The target is a phosphate ABC transporter substrate-binding protein from Betaproteobacteria: MHAYLKSALTLALCVPLLAAQAVDDSLAVIAHPGVPKVDATTLQRLYTGRAIEVAGSPVNVVNLTSGNPVRERFLTQVLKTDNERYIAYWTVRRHVGKGVPPRELRSTAEVIEFVQSTPGAVGYVGSADIKPGMNVVFKP

The starting design is an 89-residue minibinder: SILEPQIRILKAILHPLNVTEAVFKNIKKDAEDKLEAIGGRNGARRRELKEIIREQNMKIAIIRIPITFFKSLLLARERRLRAQRAAQL

Modelled complex:
């Protein structure tokens, strides 16, 4: 008579890995064809009105409207700020005559249309909105 | 709900703090741009600009303390309000 007991308690290690792999790159910066790739420092300067050109050519950056989740991610990940601090920054900058905030568009579809139709245009979208042939100039 | 007036009060507290920080940030960024533009040839001017940047960094660090505190209270209230509204559906 042999009772053969299997003792395998080996399932304790899989659950933590699932949480670590849930991170998704949900953001990209797109631009009109011919606008070169840029880094985070350049984007920070462009979106705060401290630069108006890339590689000697004028660019036109746009935002999504306040409350858009893609805008929140862009402000946090690339500009290292939040919506209220970004608005306050531009309120002061505009008041002292150092520019106006970027134009706001209501949806990523409007950003894509603007970027494709406007020379020098730059905007951000969710990674899921990227299509073949788009000029992706930055990914965080 | 008591949460909505509490949120309005917290936003009213944060707004002038955020504007004050923005003043310091604008002065700092302007000085950084000037420092980059003049390069390494004007030692006295470079030191003056670096001192301005240091002063603004200290002011920003100090004002970030109350901003961070009131922002954390605001976010907690906003989470509670969302949960309360979800429970009513």
């Amino acid at each position: 008579m042999h009772a053969y007991l299997k003792s395998a308690l080996t399932l304790a290690l899989c659950v933590p890995l699932l949480a670590a792999q849930a991170v998704d790159d949900s953001l990209a910066v797109i631009a009109h064809p011919g606008v070169p790739k840029v880094d985070a420092t350049t984007l920070q300067r462009l979106y705060t009105g401290r630069a108006i050109e890339v590689a000697g050519s004028p660019v036109n950056v746009v935002n999504l409207t306040s409350g858009n989740p893609v805008r929140e991610r862009f402000l946090t990940q690339v500009l290292k700020t939040d919506n209220e601090r970004y608005i306050a920054y531009w309120t002061v900058r505009r008041h002292v005559g150092k520019g106006v905030p970027p134009r706001e568009l209501r949806s990523t579809a409007e950003v894509i249309e603007f970027v494709q139709s406007t020379p020098g245009a730059v905007g951000y979208v969710g990674s899921a909105d990227i299509k073949p042939g788009m000029n992706v100039v930055f990914k965080p | 709900s008591i949460l909505e007036p509490q949120i309005r009060i917290l936003k009213a507290i944060l707004h002038p703090l955020n504007v004050t920080e923005a003043v310091f940030k604008n002065i700092k960024k302007d000085a950084e741009d000037k420092l980059e533009a003049i390069g390494g040839r004007n030692g006295a001017r470079r030191r003056e600009l670096k001192e301005i940047i240091r002063e603004q960094n200290m002011k920003i660090a100090i004002i970030r303390i109350p901003i961070t505190f009131f922002k954390s209270l605001l976010l907690a209230r906003e989470r509670r309000l969302r949960a309360q509204r979800a429970a009513q559906l």

None of these binders has been made or assayed, so every structure and outcome here is computed rather than measured.

The site is rich in positive charge. On the target, a helical stretch presents A88, Y89, T91 and V92 as a packing surface between R85 and R93. The target's R45, also helical, and its loop residues R50 and K98 add more basic groups, while its D82 and E84 form an acidic patch.

The binder meets this site mainly with helix 1, where A22, V23 and N26 cover the packing surface and E21, D30, E32, D33 and E36 form salt bridges. Helix 2 contributes R64 and K71. Each step makes one mutation in the running best and is compared with it.

## Step 1: V19M

V19M, in helix 1, makes predicted binding stronger and is carried forward. Valine only grazes the target's A88 and V92, whereas methionine rests against its A88 and T91. The longer, flexible side chain probably reaches a surface that short, branched valine cannot cover.

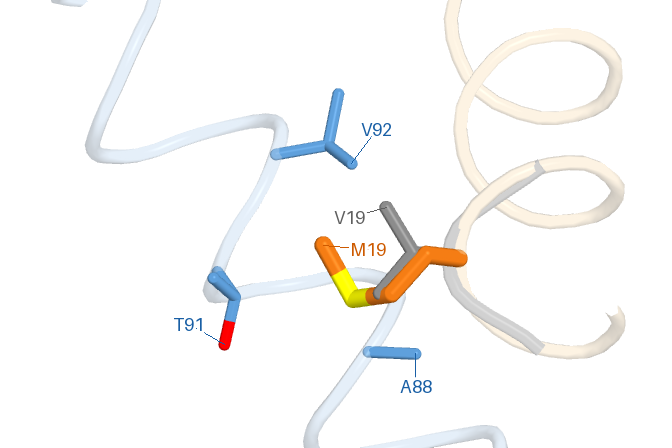
V19M beside target A88, T91 and V92, with the old side chain in gray, the new one in orange and target residues in blue. Only one of the repeated predictions is pictured each time, with dashes for its possible hydrogen bonds; some don't hold up in repeat predictions, and the text doesn't count them.

## Step 2: E21Q

With E21Q in helix 1, predicted binding is much weaker. Glutamate forms a salt bridge with the target's R85, and the glutamine variant cannot be placed reliably on the target. Glutamine has nearly the same shape but no charge, which suggests that the charge matters here.

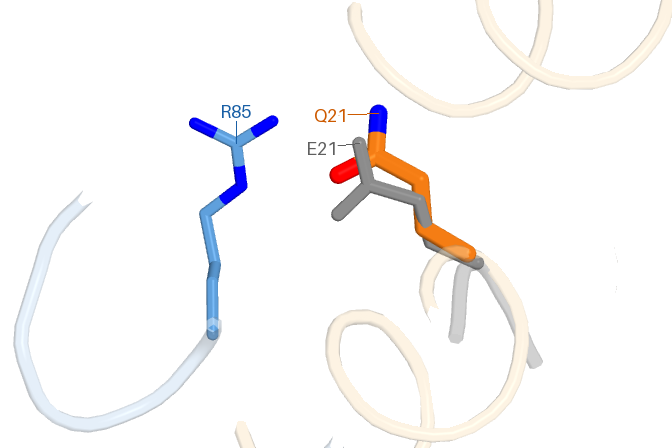
E21Q near target R85, with the variant laid onto the earlier design's pose.

## Step 3: N26L

N26L, in helix 1, greatly weakens predicted binding. Asparagine hydrogen bonds to the backbone of target Y89 and fits against target Y89, V92 and R93. Leucine keeps only the R93 contact, although the binder's K29 now touches Y89. A similarly sized side chain without a polar group cannot supply the hydrogen bond, a likely part of the cost.

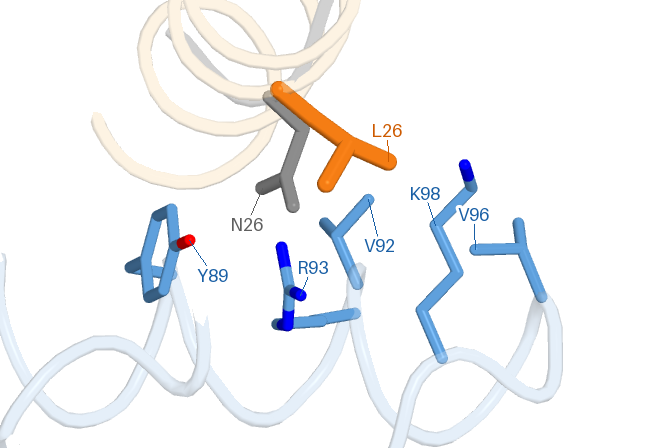
N26L among target Y89, V92, R93, V96 and K98.

## Step 4: A22V

Predicted binding is far weaker after A22V. This helix 1 alanine sits against the target's A88 and V92, and with valine no dependable arrangement of the complex emerges. The helices may approach too closely here to admit two more methyl groups.

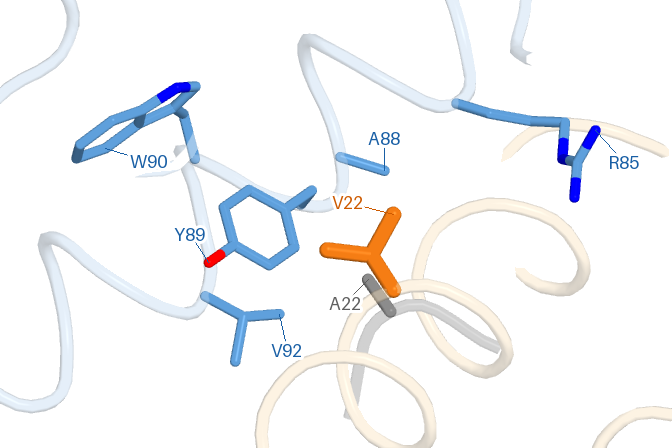
A22V overlaid on the earlier pose, with target R85, A88, Y89, W90 and V92.

## Step 5: N18M

N18M, in helix 1, leaves predicted binding much weaker. Asparagine makes only glancing contact with target E84, R85 and A88, and the methionine variant's placement is uncertain. Such light contacts do not explain so large a loss.

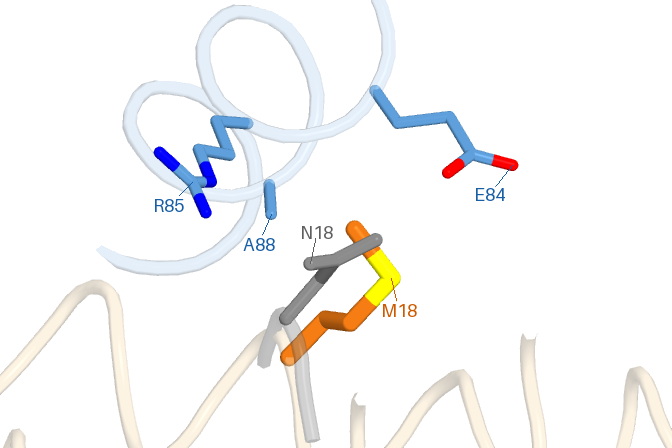
N18M beside target E84, R85 and A88.

## Step 6: E21D

E21D gives weaker predicted binding. Aspartate keeps the negative charge but is one methylene shorter, and the salt bridge to target R85 dwindles to a marginal contact. The binder's N18 settles against R85 and its R64 no longer lies close to that arginine, but the variant still falls short. Read alongside E21Q, this suggests that position 21 needs both charge and reach.

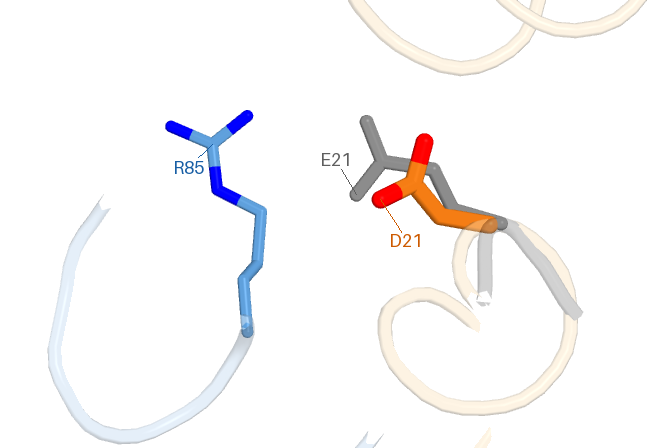
E21D next to target R85.

## Step 7: R64N

Predicted binding becomes stronger with R64N in helix 2, and the mutation joins V19M in the running best. The old arginine lies against the target's R85, bringing two positive charges together. Asparagine hydrogen bonds to R85 instead, and the binder's K29 gains contact with target Y89. Exchanging a repulsive neighbor for a neutral, polar partner plausibly accounts for the gain.

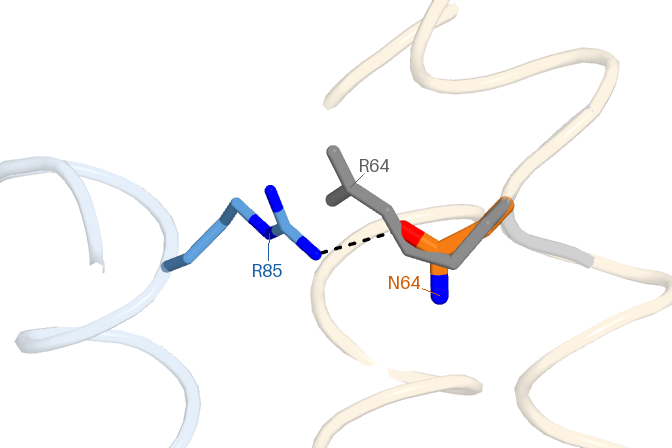
R64N next to target R85.

## Step 8: D33S

D33S, in helix 1, makes predicted binding far weaker. Aspartate forms a salt bridge with R50 in a target loop, while the serine variant has no well-defined placement. Losing the charge is a tempting explanation, but this variant alone cannot establish it.

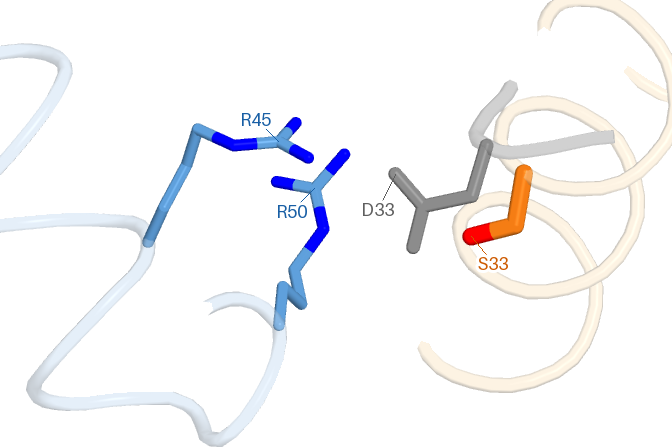
D33S superimposed on the earlier pose, near target R45 and R50.

## Step 9: D33N

With D33N, predicted binding is again much weaker. Asparagine preserves aspartate's size but cannot form its salt bridge with target R50, and the complex is not predicted with confidence. In this running best, neither small neutral residue substitutes for the acid.

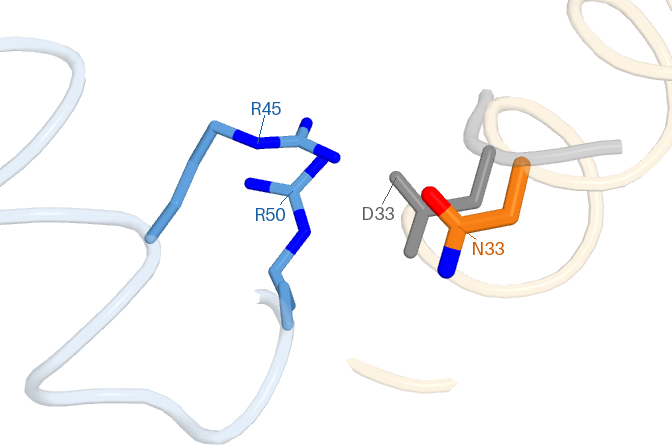
D33N superimposed on the earlier pose, near target R45 and R50.

## Step 10: V23K

V23K, in helix 1, weakens predicted binding. Both side chains lie against the target's V92, so the contacts alone do not explain the difference. Lysine may be a poorer match because it brings a charge to a nonpolar contact, on a site that is already positive.

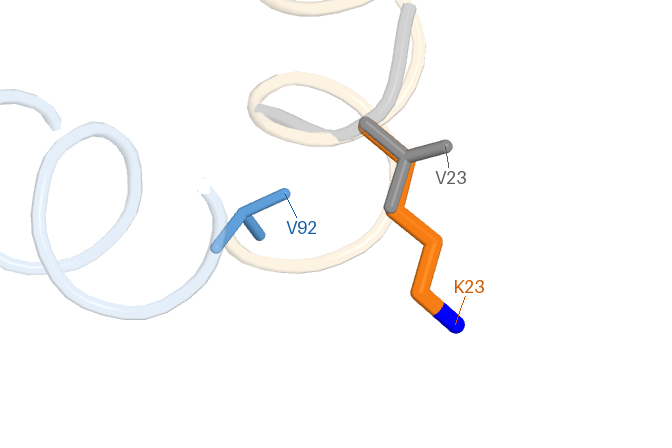
V23K beside target V92.

## Step 11: K29A

K29A, in helix 1, strengthens predicted binding and is kept along with V19M and R64N. Lysine touches target R50 and Y89, but holds its positive charge near that of R50. Alanine gives up Y89 and still touches R50, and the binder's E32 now nestles against R50 too. As at position 64, relief of repulsion is a likely reason.

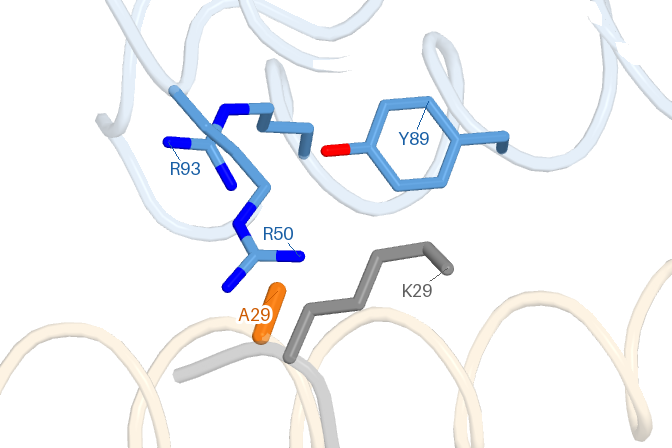
K29A with target R50, Y89 and R93.

## Step 12: E21R

Predicted binding is far weaker with E21R. Arginine still touches target R85, but the salt bridge gives way to a pairing of like charges. The binder also loses N18's packing and N64's hydrogen bond with R85, along with E32's packing against target R50. Reversing the charge appears to unsettle a whole group of contacts.

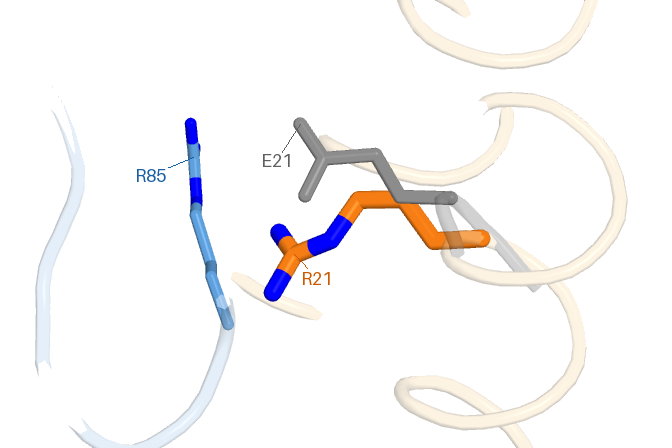
E21R next to target R85.

## Step 13: N64Q

N64Q leaves predicted binding about the same, so the running best keeps N64. The longer glutamine only brushes target R85, without the hydrogen bond, and the binder's I67 loses its contact with that arginine. This suggests that R64N helps more by removing arginine than by adding a particular hydrogen bond.

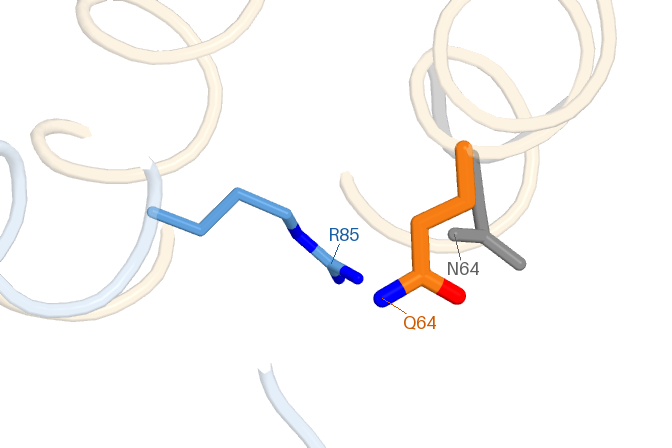
N64Q next to target R85.

## Step 14: N26R

N26R results in much weaker predicted binding. Arginine lies against target V92 and V96, giving up asparagine's contacts with target Y89 and R93, including the backbone hydrogen bond. The binder's E32 also stops packing against target R50. Leucine and arginine differ greatly in chemistry yet both lose that bond, which points to a specific fit for asparagine.

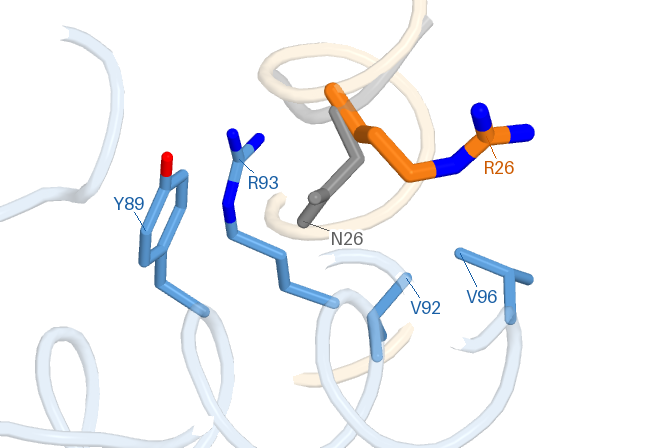
N26R among target Y89, V92, R93 and V96.

## Step 15: N42D

Predicted binding is essentially unchanged by N42D, which is not kept. Position 42 lies in a binder loop, and neither residue makes lasting contact with the target. Extra negative charge seems to offer little without a partner nearby, even when the site is basic.

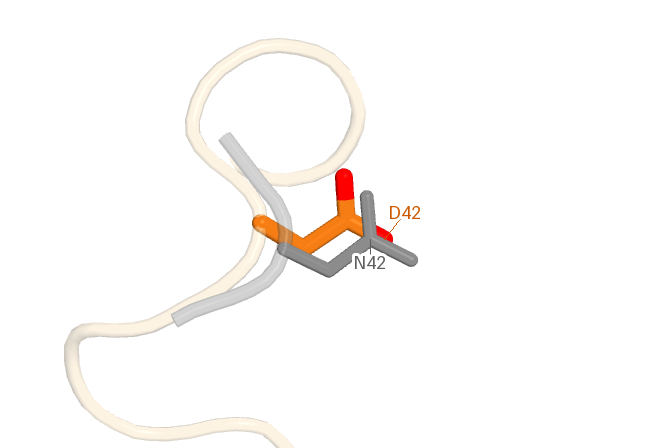
N42D, with no target residue close enough to be drawn.

## Step 16: A29L

After A29L, predicted binding is weaker. Leucine retains alanine's contact with target R50 and adds one with target Y89, while the binder's E32 no longer packs against R50. Touching more of the target does not necessarily improve a design.

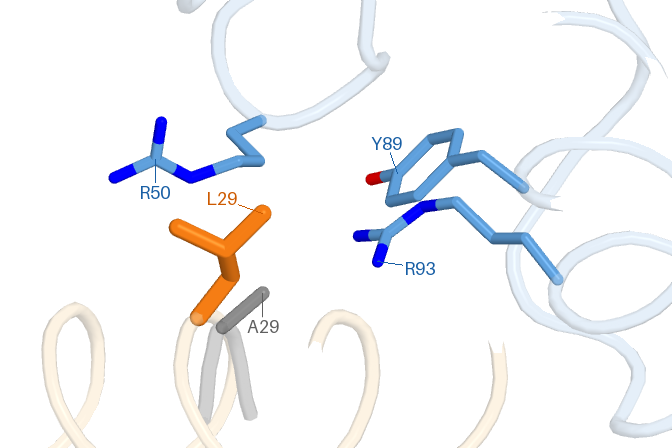
A29L with target R50, Y89 and R93.

## Step 17: A29F

A29F holds predicted binding roughly level, and alanine stays. Like leucine, phenylalanine touches target R50 and Y89 at the expense of binder E32's packing against R50. Neither bulk nor these contacts explain why the two fare differently. One possibility is that a flat aromatic ring suits arginine and tyrosine neighbors better than a branched chain does.

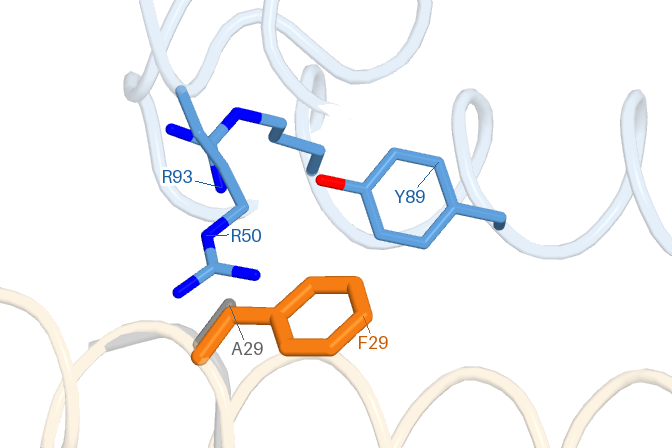
A29F with target R50, Y89 and R93.

## Step 18: E36D

E36D, in helix 1, makes no clear difference to predicted binding and is not carried forward. Glutamate forms a salt bridge with target R45, which the shorter aspartate scarcely reaches. The same shortening is costly at position 21, so the two salt bridges appear to carry unequal weight.

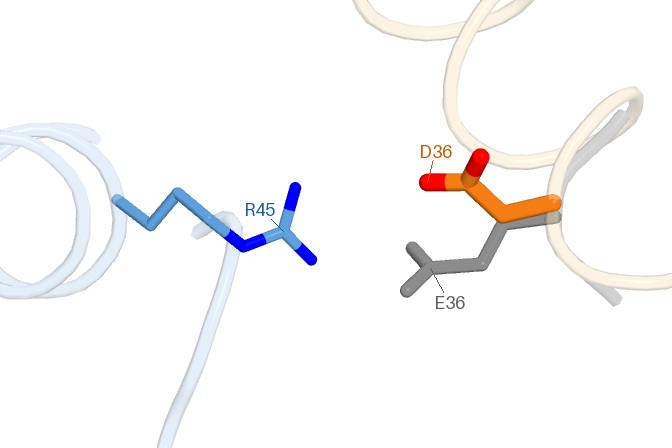
E36D next to target R45.

## Step 19: D33Y

With D33Y, predicted binding stays about the same, and D33 is retained. Tyrosine loses the salt bridge to target R50 and finds no stable contact of its own. Elsewhere, binder K25 gains contact with target Y89 and binder E32 stops packing against R50.

The salt bridge therefore cannot be indispensable, despite the large losses with serine and asparagine. Those variants still carry K29, so the acid may matter more with that lysine near R50. Because both the substituted residue and the background differ, the cause remains unresolved.

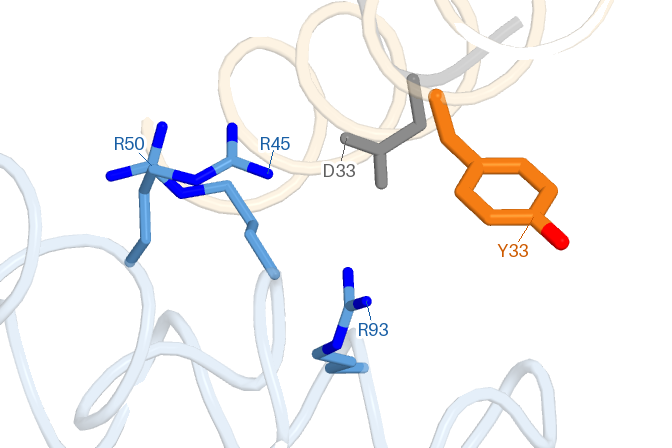
D33Y with target R45, R50 and R93.

## The resulting design

The best design overall carries V19M, R64N and K29A: SILEPQIRILKAILHPLNMTEAVFKNIKADAEDKLEAIGGRNGARRRELKEIIREQNMKIAIINIPITFFKSLLLARERRLRAQRAAQL

Its predicted binding is far stronger than that of the starting design, and its interface is modelled with confidence.

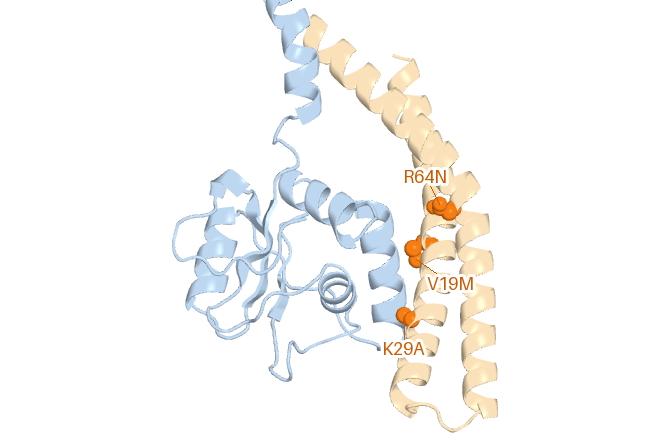
The whole final complex, with the target in pale blue, the binder in pale orange and the side chains that differ from the start as orange spheres.

## What this target wants from a binder

The predictions favor a closely fitted helix 1 built around positions 21, 22 and 26. Glutamate at 21 has the charge and length to pair with target R85, alanine at 22 fits against target A88 and V92, and asparagine at 26 hydrogen bonds to the backbone of target Y89. Around this core, they prefer a long nonpolar methionine at 19, valine over lysine at 23, and asparagine over methionine at 18.

Beside the target's arginines, the predictions favor a neutral amide at binder position 64 and alanine at 29, where phenylalanine is tolerated and leucine is worse. Aspartate is the cautious choice at 33, although tyrosine does about as well with A29 present. Position 36 accepts either acid. Binder D30, E32 and K71 form salt bridges with target K98, R50 and the D82/E84 patch respectively, but no step tests their importance.

The changes to avoid, by these predictions, are neutralizing, shortening or reversing the acid at 21, enlarging 22, giving up the hydrogen bond at 26, and placing positive charge at 23, 29 or 64. The binder's K25 remains close to target R85, and whether removing that like charge would also help is untested.